The target was methylated-DNA--protein-cysteine methyltransferase, from the Terrabacteria group: MNKQFEAVYALVRQIPAGKVATYGQIARWLGWDHGARTVGWALRSAPAGVPWHRVVNGRGAISLFDDGEQRLRLESEGICFNALGRIDLKVYGFDGFVKV

The starting binder was a nanobody, numbered here sequentially along its chain: QVQLQESGGGLVQAGGSLRLSCAASGYPFSDLSMAWYRQAPGKEREFVAAITRRGIIYYADSVKGRFTISRDNAKNTVYLQMNSLKPEDTAVYYCAAYRRGWSPSEEYWGQGTQVTVSS

Structure prediction before any mutation:
């Protein structure tokens, strides 16, 4: 088990339903310079139960190659997407991470 | 390209039941994730329920335990069974479809079917 990846999962588990965080936000919290890509790689390998669907990019966007599954899951948690398919991070962004 | 047709709406007393259907054509149905949304007058459209192409089901909290989504791939149809209906469920219900590579410019929606729940 990659120790960097476990640090990502511990943070992502703190994101409540109805909220999101960005790849860059998580990387910066962990003290990683330019670490957003590493966060993305960790989430591709996320174990069951890690709410990886609550992590979006810095513009509030999700992958275009998703068949709508991440969107539908987020919408079931009360998140709204605008006409451009983006989430308003001022409304839905999570900033309550605590030390592990 | 994807064409969607809803049916089954109507007027019902509170506590009653309705079953909505949405028939899809123009694309392989087993490759579509299907969803129901609703919009009441003066309100934003809100998510109700979804069933993905892989069979994973999601519900809005406001309908859990009362509504059941299902699909019949042989009939190219998604269903929404609505039980224990409340006046706040009154809305136009829309069927939507998502395919791989979805974007807002490729949204597939039905015409909507009115559901009215009287107290």
């Amino acid at each position: 088990m990659n120790k960097q990846f476990e640090a990502v999962y511990a943070l992502v588990r703190q994101i409540p339903a109805g909220k999101v965080a960005t790849y860059g936000q998580i990387a910066r919290w962990l003290g990683w310079d330019h670490g957003a890509r590493t966060v993305g790689w960790a989430l591709r390998s996320a174990p069951a139960g890690v709410p990886w669907h609550r992590v979006v990019n810095g513009r509030g966007a999700i992958s275009l190659f998703d068949d709508g599954e991440q969107r539908l899951r987020l919408e079931s948690e009360g998140i709204c997407f605008n006409a451009l398919g983006r989430i308003d991070l001022k409304v839905y962004g999570f900033d309550g991470f605590v030390k592990v | 390209q994807v064409q969607l047709q809803e049916s089954g709406g109507g007027l019902v007393q509170a506590g009653g039941s309705l079953r909505l259907s949405c028939a899809a054509s123009g694309y392989p149905f087993s490759d579509l994730s299907m969803a129901w949304y609703r919009q009441a007058p003066g309100k934003e459209r809100e998510f109700v329920a979804a069933i993905t192409r892989r069979g994973i089901i999601y519900y809005a909290d406001s309908v859990k335990g009362r509504f059941t989504i299902s699909r019949d791939n042989a009939k190219n149809t998604v269903y929404l069974q609505m039980n224990s209906l409340k006046p706040e469920d009154t809305a136009v219900y829309y069927c939507a479809a998502y395919r791989r590579g979805w974007s807002p410019s490729e949204e597939y929606w039905g015409q909507g079917t009115q559901v009215t729940v009287s107290s």

All structures and binding outcomes below were computed predictions, and none was measured experimentally.

The site comprised an acidic target loop, F65 to G68, and the helix after it. Binder Y37 hydrogen-bonded to target E75, while binder F47, A50, Y58 and Y98 gathered around target L72. In CDR2, R53 and R54 formed salt bridges with target D67 and E69, respectively.

## Mutant 1: Y98→S, G101→Y

In CDR3, Y98 lay against target G68, R71 and L72, and G101 grazed target F65 and D66. Modeling suggested that the edits greatly loosened binding versus the starting design. No reliable pose emerged, and either the lost ring or the added bulk could have been responsible.

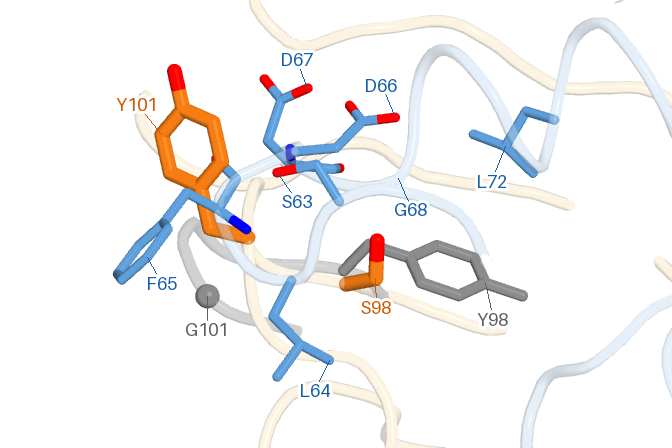
Y98→S and G101→Y are overlaid on the earlier pose near target F65, D66 and L72, with old side chains gray, new ones orange and target residues blue. Each close-up shows one of several predicted models, with close polar atoms joined by dashes; the text follows the consensus of the predictions, so the two can differ.

## Mutant 2: P104→G

P104 in CDR3 rested on target L84. Glycine improved the predicted affinity, and this mutant became the running best. G104 only brushed target L64, but binder S33 gained a hydrogen bond to the target D67 backbone, T52 gained one to target E69, and R100 met target F65. Removing proline's constraint probably let the loop settle differently.

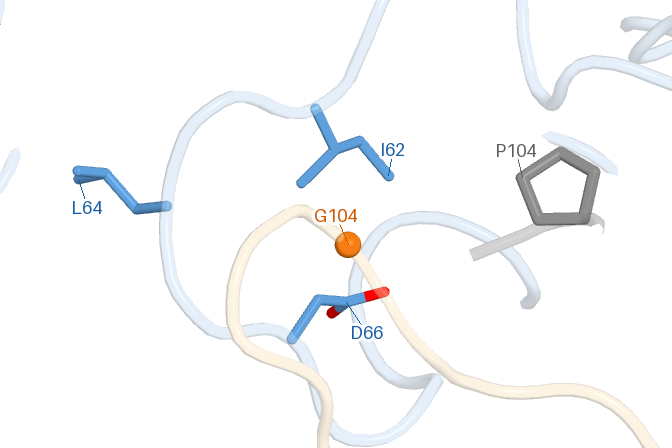
P104→G is shown near target L64 and D66, with the old binder overlaid on the new pose.

## Mutant 3: G101→Y, E107→L

In CDR3, G101 grazed target F65, and E107 formed a salt bridge with target R71. The mutant was predicted to bind much like the running best. Y101 found no steady partner, L107 scarcely reached R71, and binder T52 lost its hydrogen bond. A new hydrogen bond from binder Y98 to target R71 may have compensated.

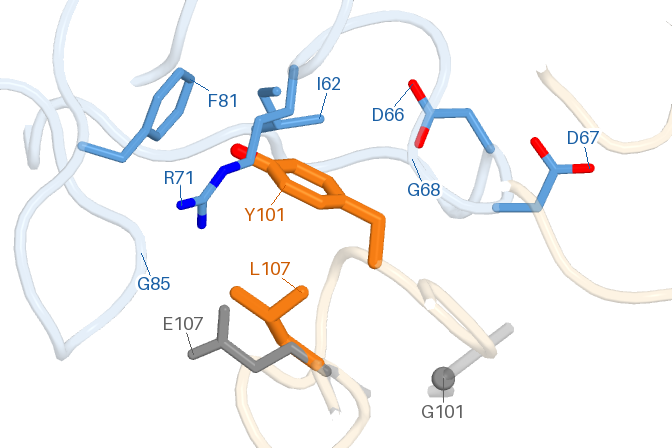
G101→Y and E107→L are shown near target D66 and R71, with the old binder overlaid on the new pose.

## Mutant 4: Y98→T

Y98 spanned target G68, R71 and L72. Relative to the running best, this edit was predicted to strongly disfavor complex formation. The binder could no longer be placed reliably. Threonine was probably too short to replace a flat ring covering the junction of loop and helix.

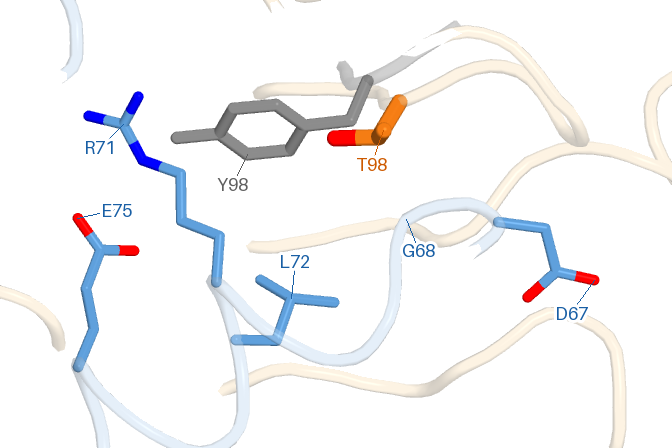
Y98→T is shown beside target G68, R71 and L72.

## Mutant 5: S33→G, G104→V, E107→R

S33 in CDR1 hydrogen-bonded to the target D67 backbone, G104 brushed target L64, and E107 paired with target R71. The modeled complex suggested much looser binding. The pose shifted, G33 lost contact, and V104 grazed R71. Binder R107 bridged to target E75 but pressed against the positive R71. Repulsion, lost hydrogen bonding and a stiffer loop were all plausible causes.

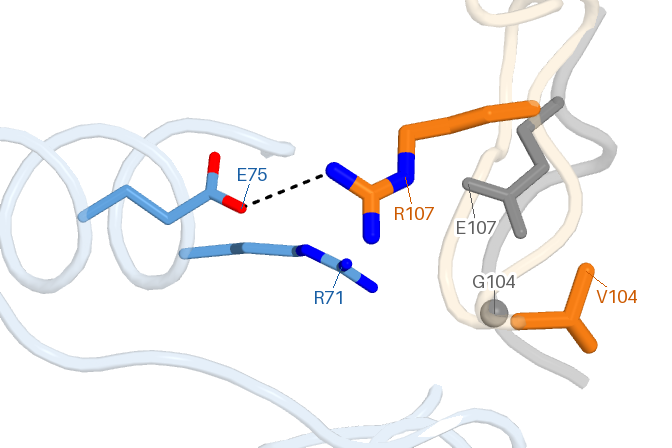
E107→R and G104→V are shown near target R71 and E75, with the old binder overlaid on the new pose.

## Mutant 6: Y98→T, G104→R

Y98 covered target G68, R71 and L72, while G104 just reached target L64. Together, the edits severely compromised the computed affinity. No dependable pose remained. Y98→T had done the same alone, so little could be learned about the arginine.

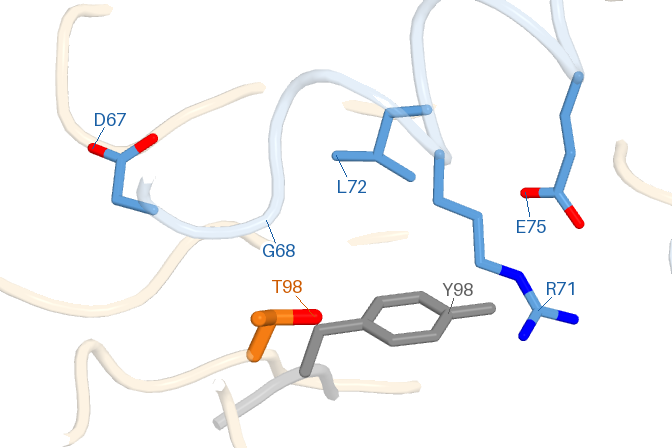
Y98→T is shown with target G68, R71 and L72.

## Mutant 7: T52→Q

T52 in CDR2 lay against target E69 and hydrogen-bonded to it. The mutant was a weaker predicted binder than the running best. Q52 still touched E69 but bonded to its backbone. The longer, more flexible side chain may have suited this close contact less well.

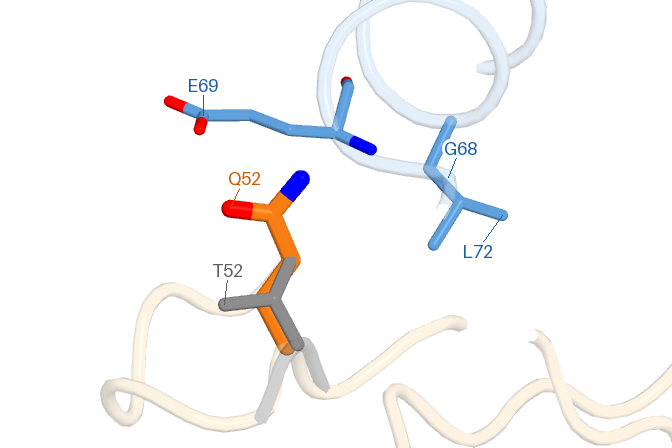
T52→Q is shown beside target G68, E69 and L72.

## Mutant 8: S33→N, I56→T, S105→A

S33 bonded to the target D67 backbone, I56 in CDR2 grazed target E69, and S105 in CDR3 grazed target D66. In the model, the edits seemed to favor complex formation, and all three entered the running best.

N33 kept the backbone bond, and T56 remained peripheral. A105 settled against target D66 and D67, forming a backbone-to-backbone hydrogen bond with D66. This closer fit may have outweighed the loss of the binder's T52 hydrogen bond and R53 salt bridge, although no edit was tested alone.

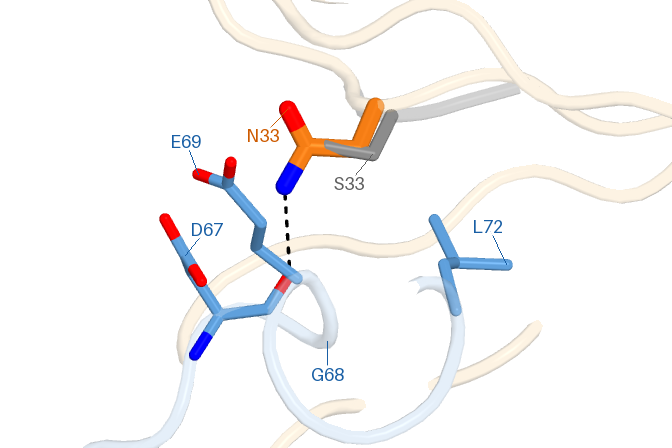
S33→N is shown beside target D67, G68 and E69.

## Mutant 9: G104→P

G104 now lightly touched target D66. The modeled complex suggested that restoring proline greatly loosened binding. P104 returned to target L84, the pose shifted, and binder Y98 left target G68, R71 and L72. Glycine's value apparently lay in the backbone shape it allowed.

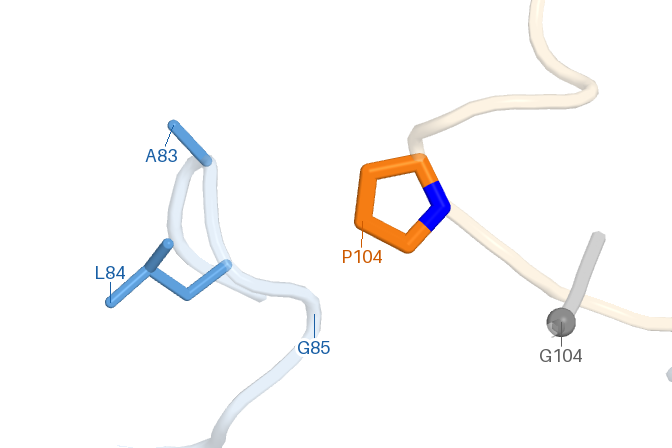
G104→P is shown near target A83, L84 and G85, with the old binder overlaid on the new pose.

## Mutant 10: N33→L, R100→S

N33 bonded to the target D67 backbone, while R100 in CDR3 bonded to the target F65 backbone and lay along F65 and D67. The edits sharply reduced the predicted affinity. L33 leaned on target E69 and L72, and S100 scarcely reached the target loop. Losing both polar attachments, along with a positive charge beside the aspartates, was a likely cause.

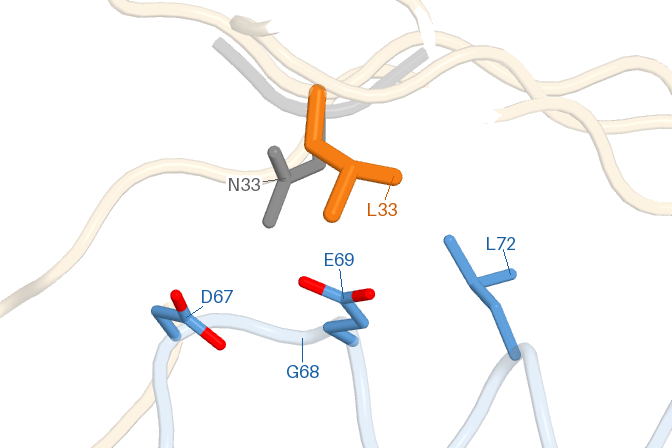
N33→L is shown beside target D67, E69 and L72.

## Mutant 11: Y58→Q, Y59→Q, Y98→N

Y58 hydrogen-bonded to target E69 and touched target R73 and S76, Y59 grazed S76, and Y98 covered target G68, R71 and L72. The mutant was a far weaker predicted binder than the running best. It had no reliable pose. Losing Y98 may have sufficed, leaving the effect of the glutamines unknown.

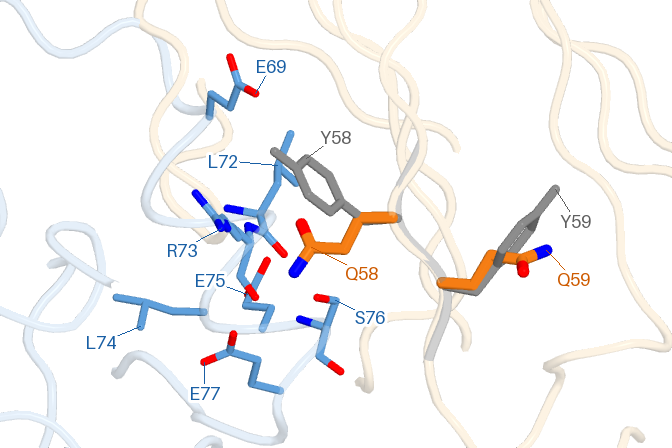
Y58→Q and Y59→Q are overlaid on the earlier pose near target E69, R73 and S76.

## Mutant 12: Y58→L, G104→P

Y58 contacted target E69, R73 and S76, and G104 brushed target D66. Relative to the running best, the pair was predicted to disfavor complex formation. L58 rested on target L72 and R73, P104 had no steady partner, and binder Y98 lost target R71. The penalty was smaller than with proline alone, hinting that leucine softened it.

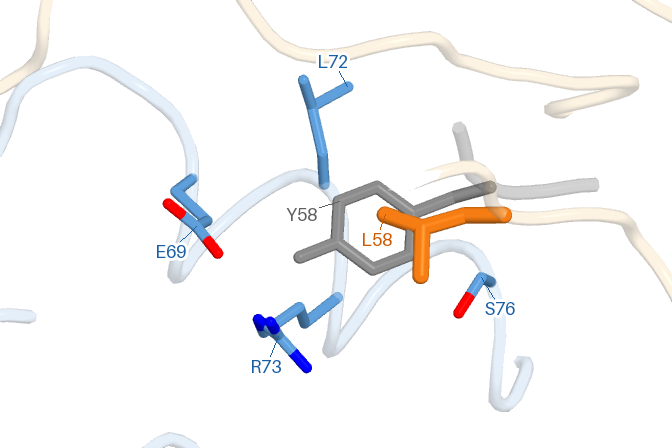
Y58→L is shown beside target E69, L72, R73 and S76.

## Mutant 13: Y98→T, R99→K, S103→P

Y98 sat on target G68, R71 and L72, R99 grazed target D66 and D67, and S103 grazed target L64. Modeling suggested that these CDR3 edits loosened binding considerably. No trustworthy pose emerged, so the other edits apparently could not make up for the missing tyrosine.

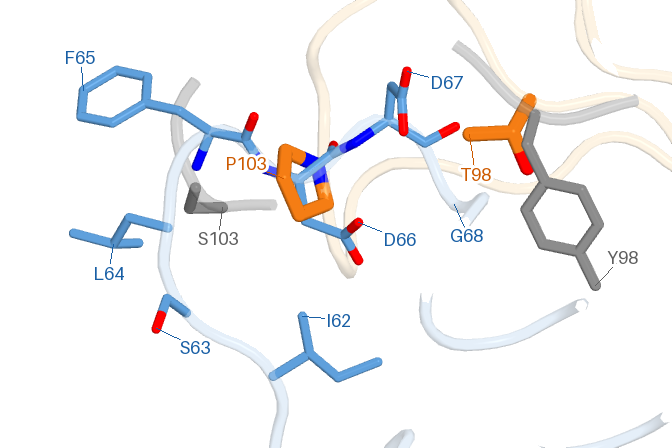
Y98→T and S103→P are overlaid on the earlier pose near target L64, D67 and G68.

## Mutant 14: N33→H, A50→S

N33 bonded to the target D67 backbone, and A50 in CDR2 touched target L72. The edits badly compromised the computed affinity. H33 hydrogen-bonded to D67 and spread over target G68, E69 and L72, while S50 still met L72. These richer contacts did not explain the loss, though histidine may have crowded the site or serine buried a hydroxyl against leucine.

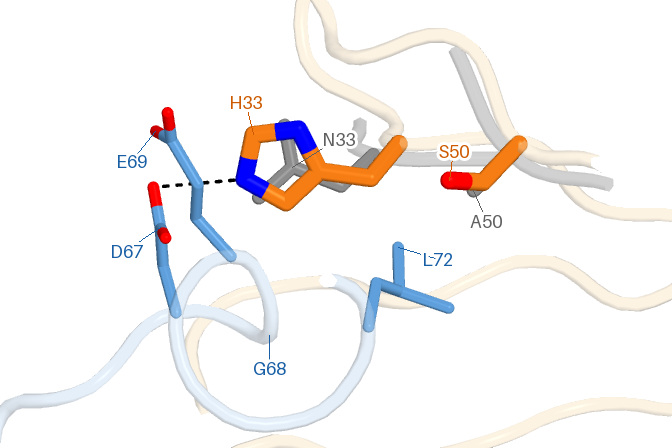
N33→H and A50→S are shown beside target D67, E69 and L72.

## Mutant 15: A105→T

A105 lay against target D66 and D67, with a backbone bond to D66. The mutant was predicted to bind about as well as the running best and was not kept. T105 still bonded to the D66 backbone but packed less closely. Gains elsewhere, including the salt bridge from binder R53 to target D67, may have balanced this.

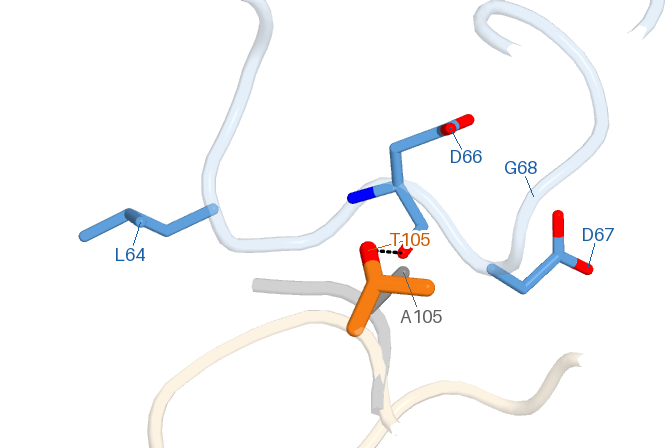
A105→T is shown beside target D66 and D67.

## Mutant 16: Y58→L, W102→A

Y58 contacted target E69, R73 and S76, while W102 in CDR3 only skimmed target L64 and F65. In the model, the pair seemed to favor complex formation, and it became the running best. L58 lay on target L72 and R73, and A102 made no steady contact. Leucine may have suited the helix's nonpolar patch, or removing a little-used tryptophan may have eased the loop; neither effect was isolated.

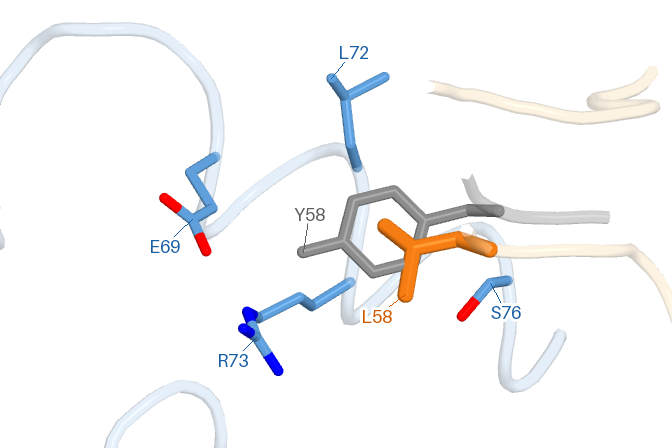
Y58→L is shown with target L72 and R73.

## Mutant 17: N33→M, L58→I

N33 bonded to the target D67 backbone, and L58 rested on target L72 and R73. Modeling suggested much looser binding than in the running best. No reliable pose was found. Methionine's lack of a side-chain hydrogen-bond donor or isoleucine's different branching could have been responsible.

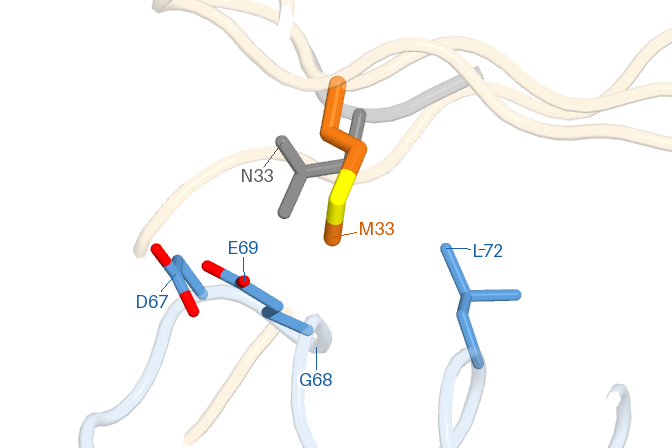
N33→M is shown beside target D67, G68 and E69.

## The resulting design

Mutant 16 was the best overall, with predicted binding far better than at the start. It carried S33→N, I56→T, Y58→L, W102→A, P104→G and S105→A: QVQLQESGGGLVQAGGSLRLSCAASGYPFSDLNMAWYRQAPGKEREFVAAITRRGTILYADSVKGRFTISRDNAKNTVYLQMNSLKPEDTAVYYCAAYRRGASGAEEYWGQGTQVTVSS

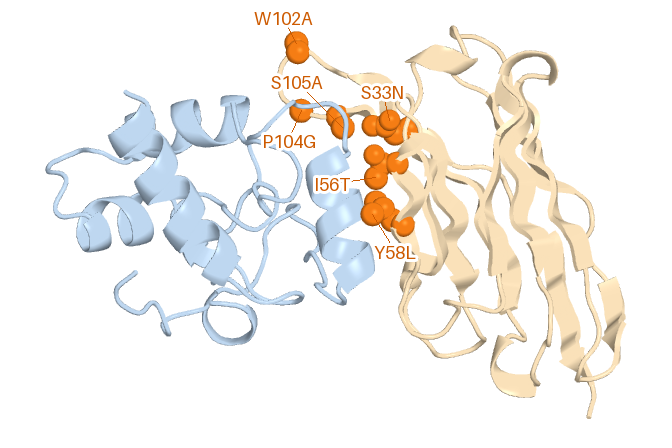
The final complex is shown with the target pale blue, the binder pale orange and the side chains changed from the start as orange spheres.

The predictions favored a binder that enclosed target L72 with F47, A50, L58 and Y98, while Y37 hydrogen-bonded to target E75. The clearest preferences were tyrosine at binder position 98 and glycine over proline at 104. Along the target's acidic stretch, they favored a compact hydrogen-bond donor at binder position 33, threonine over glutamine at 52, and a small residue such as alanine or threonine at 105. Binder R53, R54 and R100 supplied the complementary charge.

The changes to avoid were small polar residues at 98 and proline at 104. Glycine or bulky residues at 33, serine at 50 or 100, and arginine at 107 beside target R71 also accompanied large predicted losses, although each was tried only alongside other edits.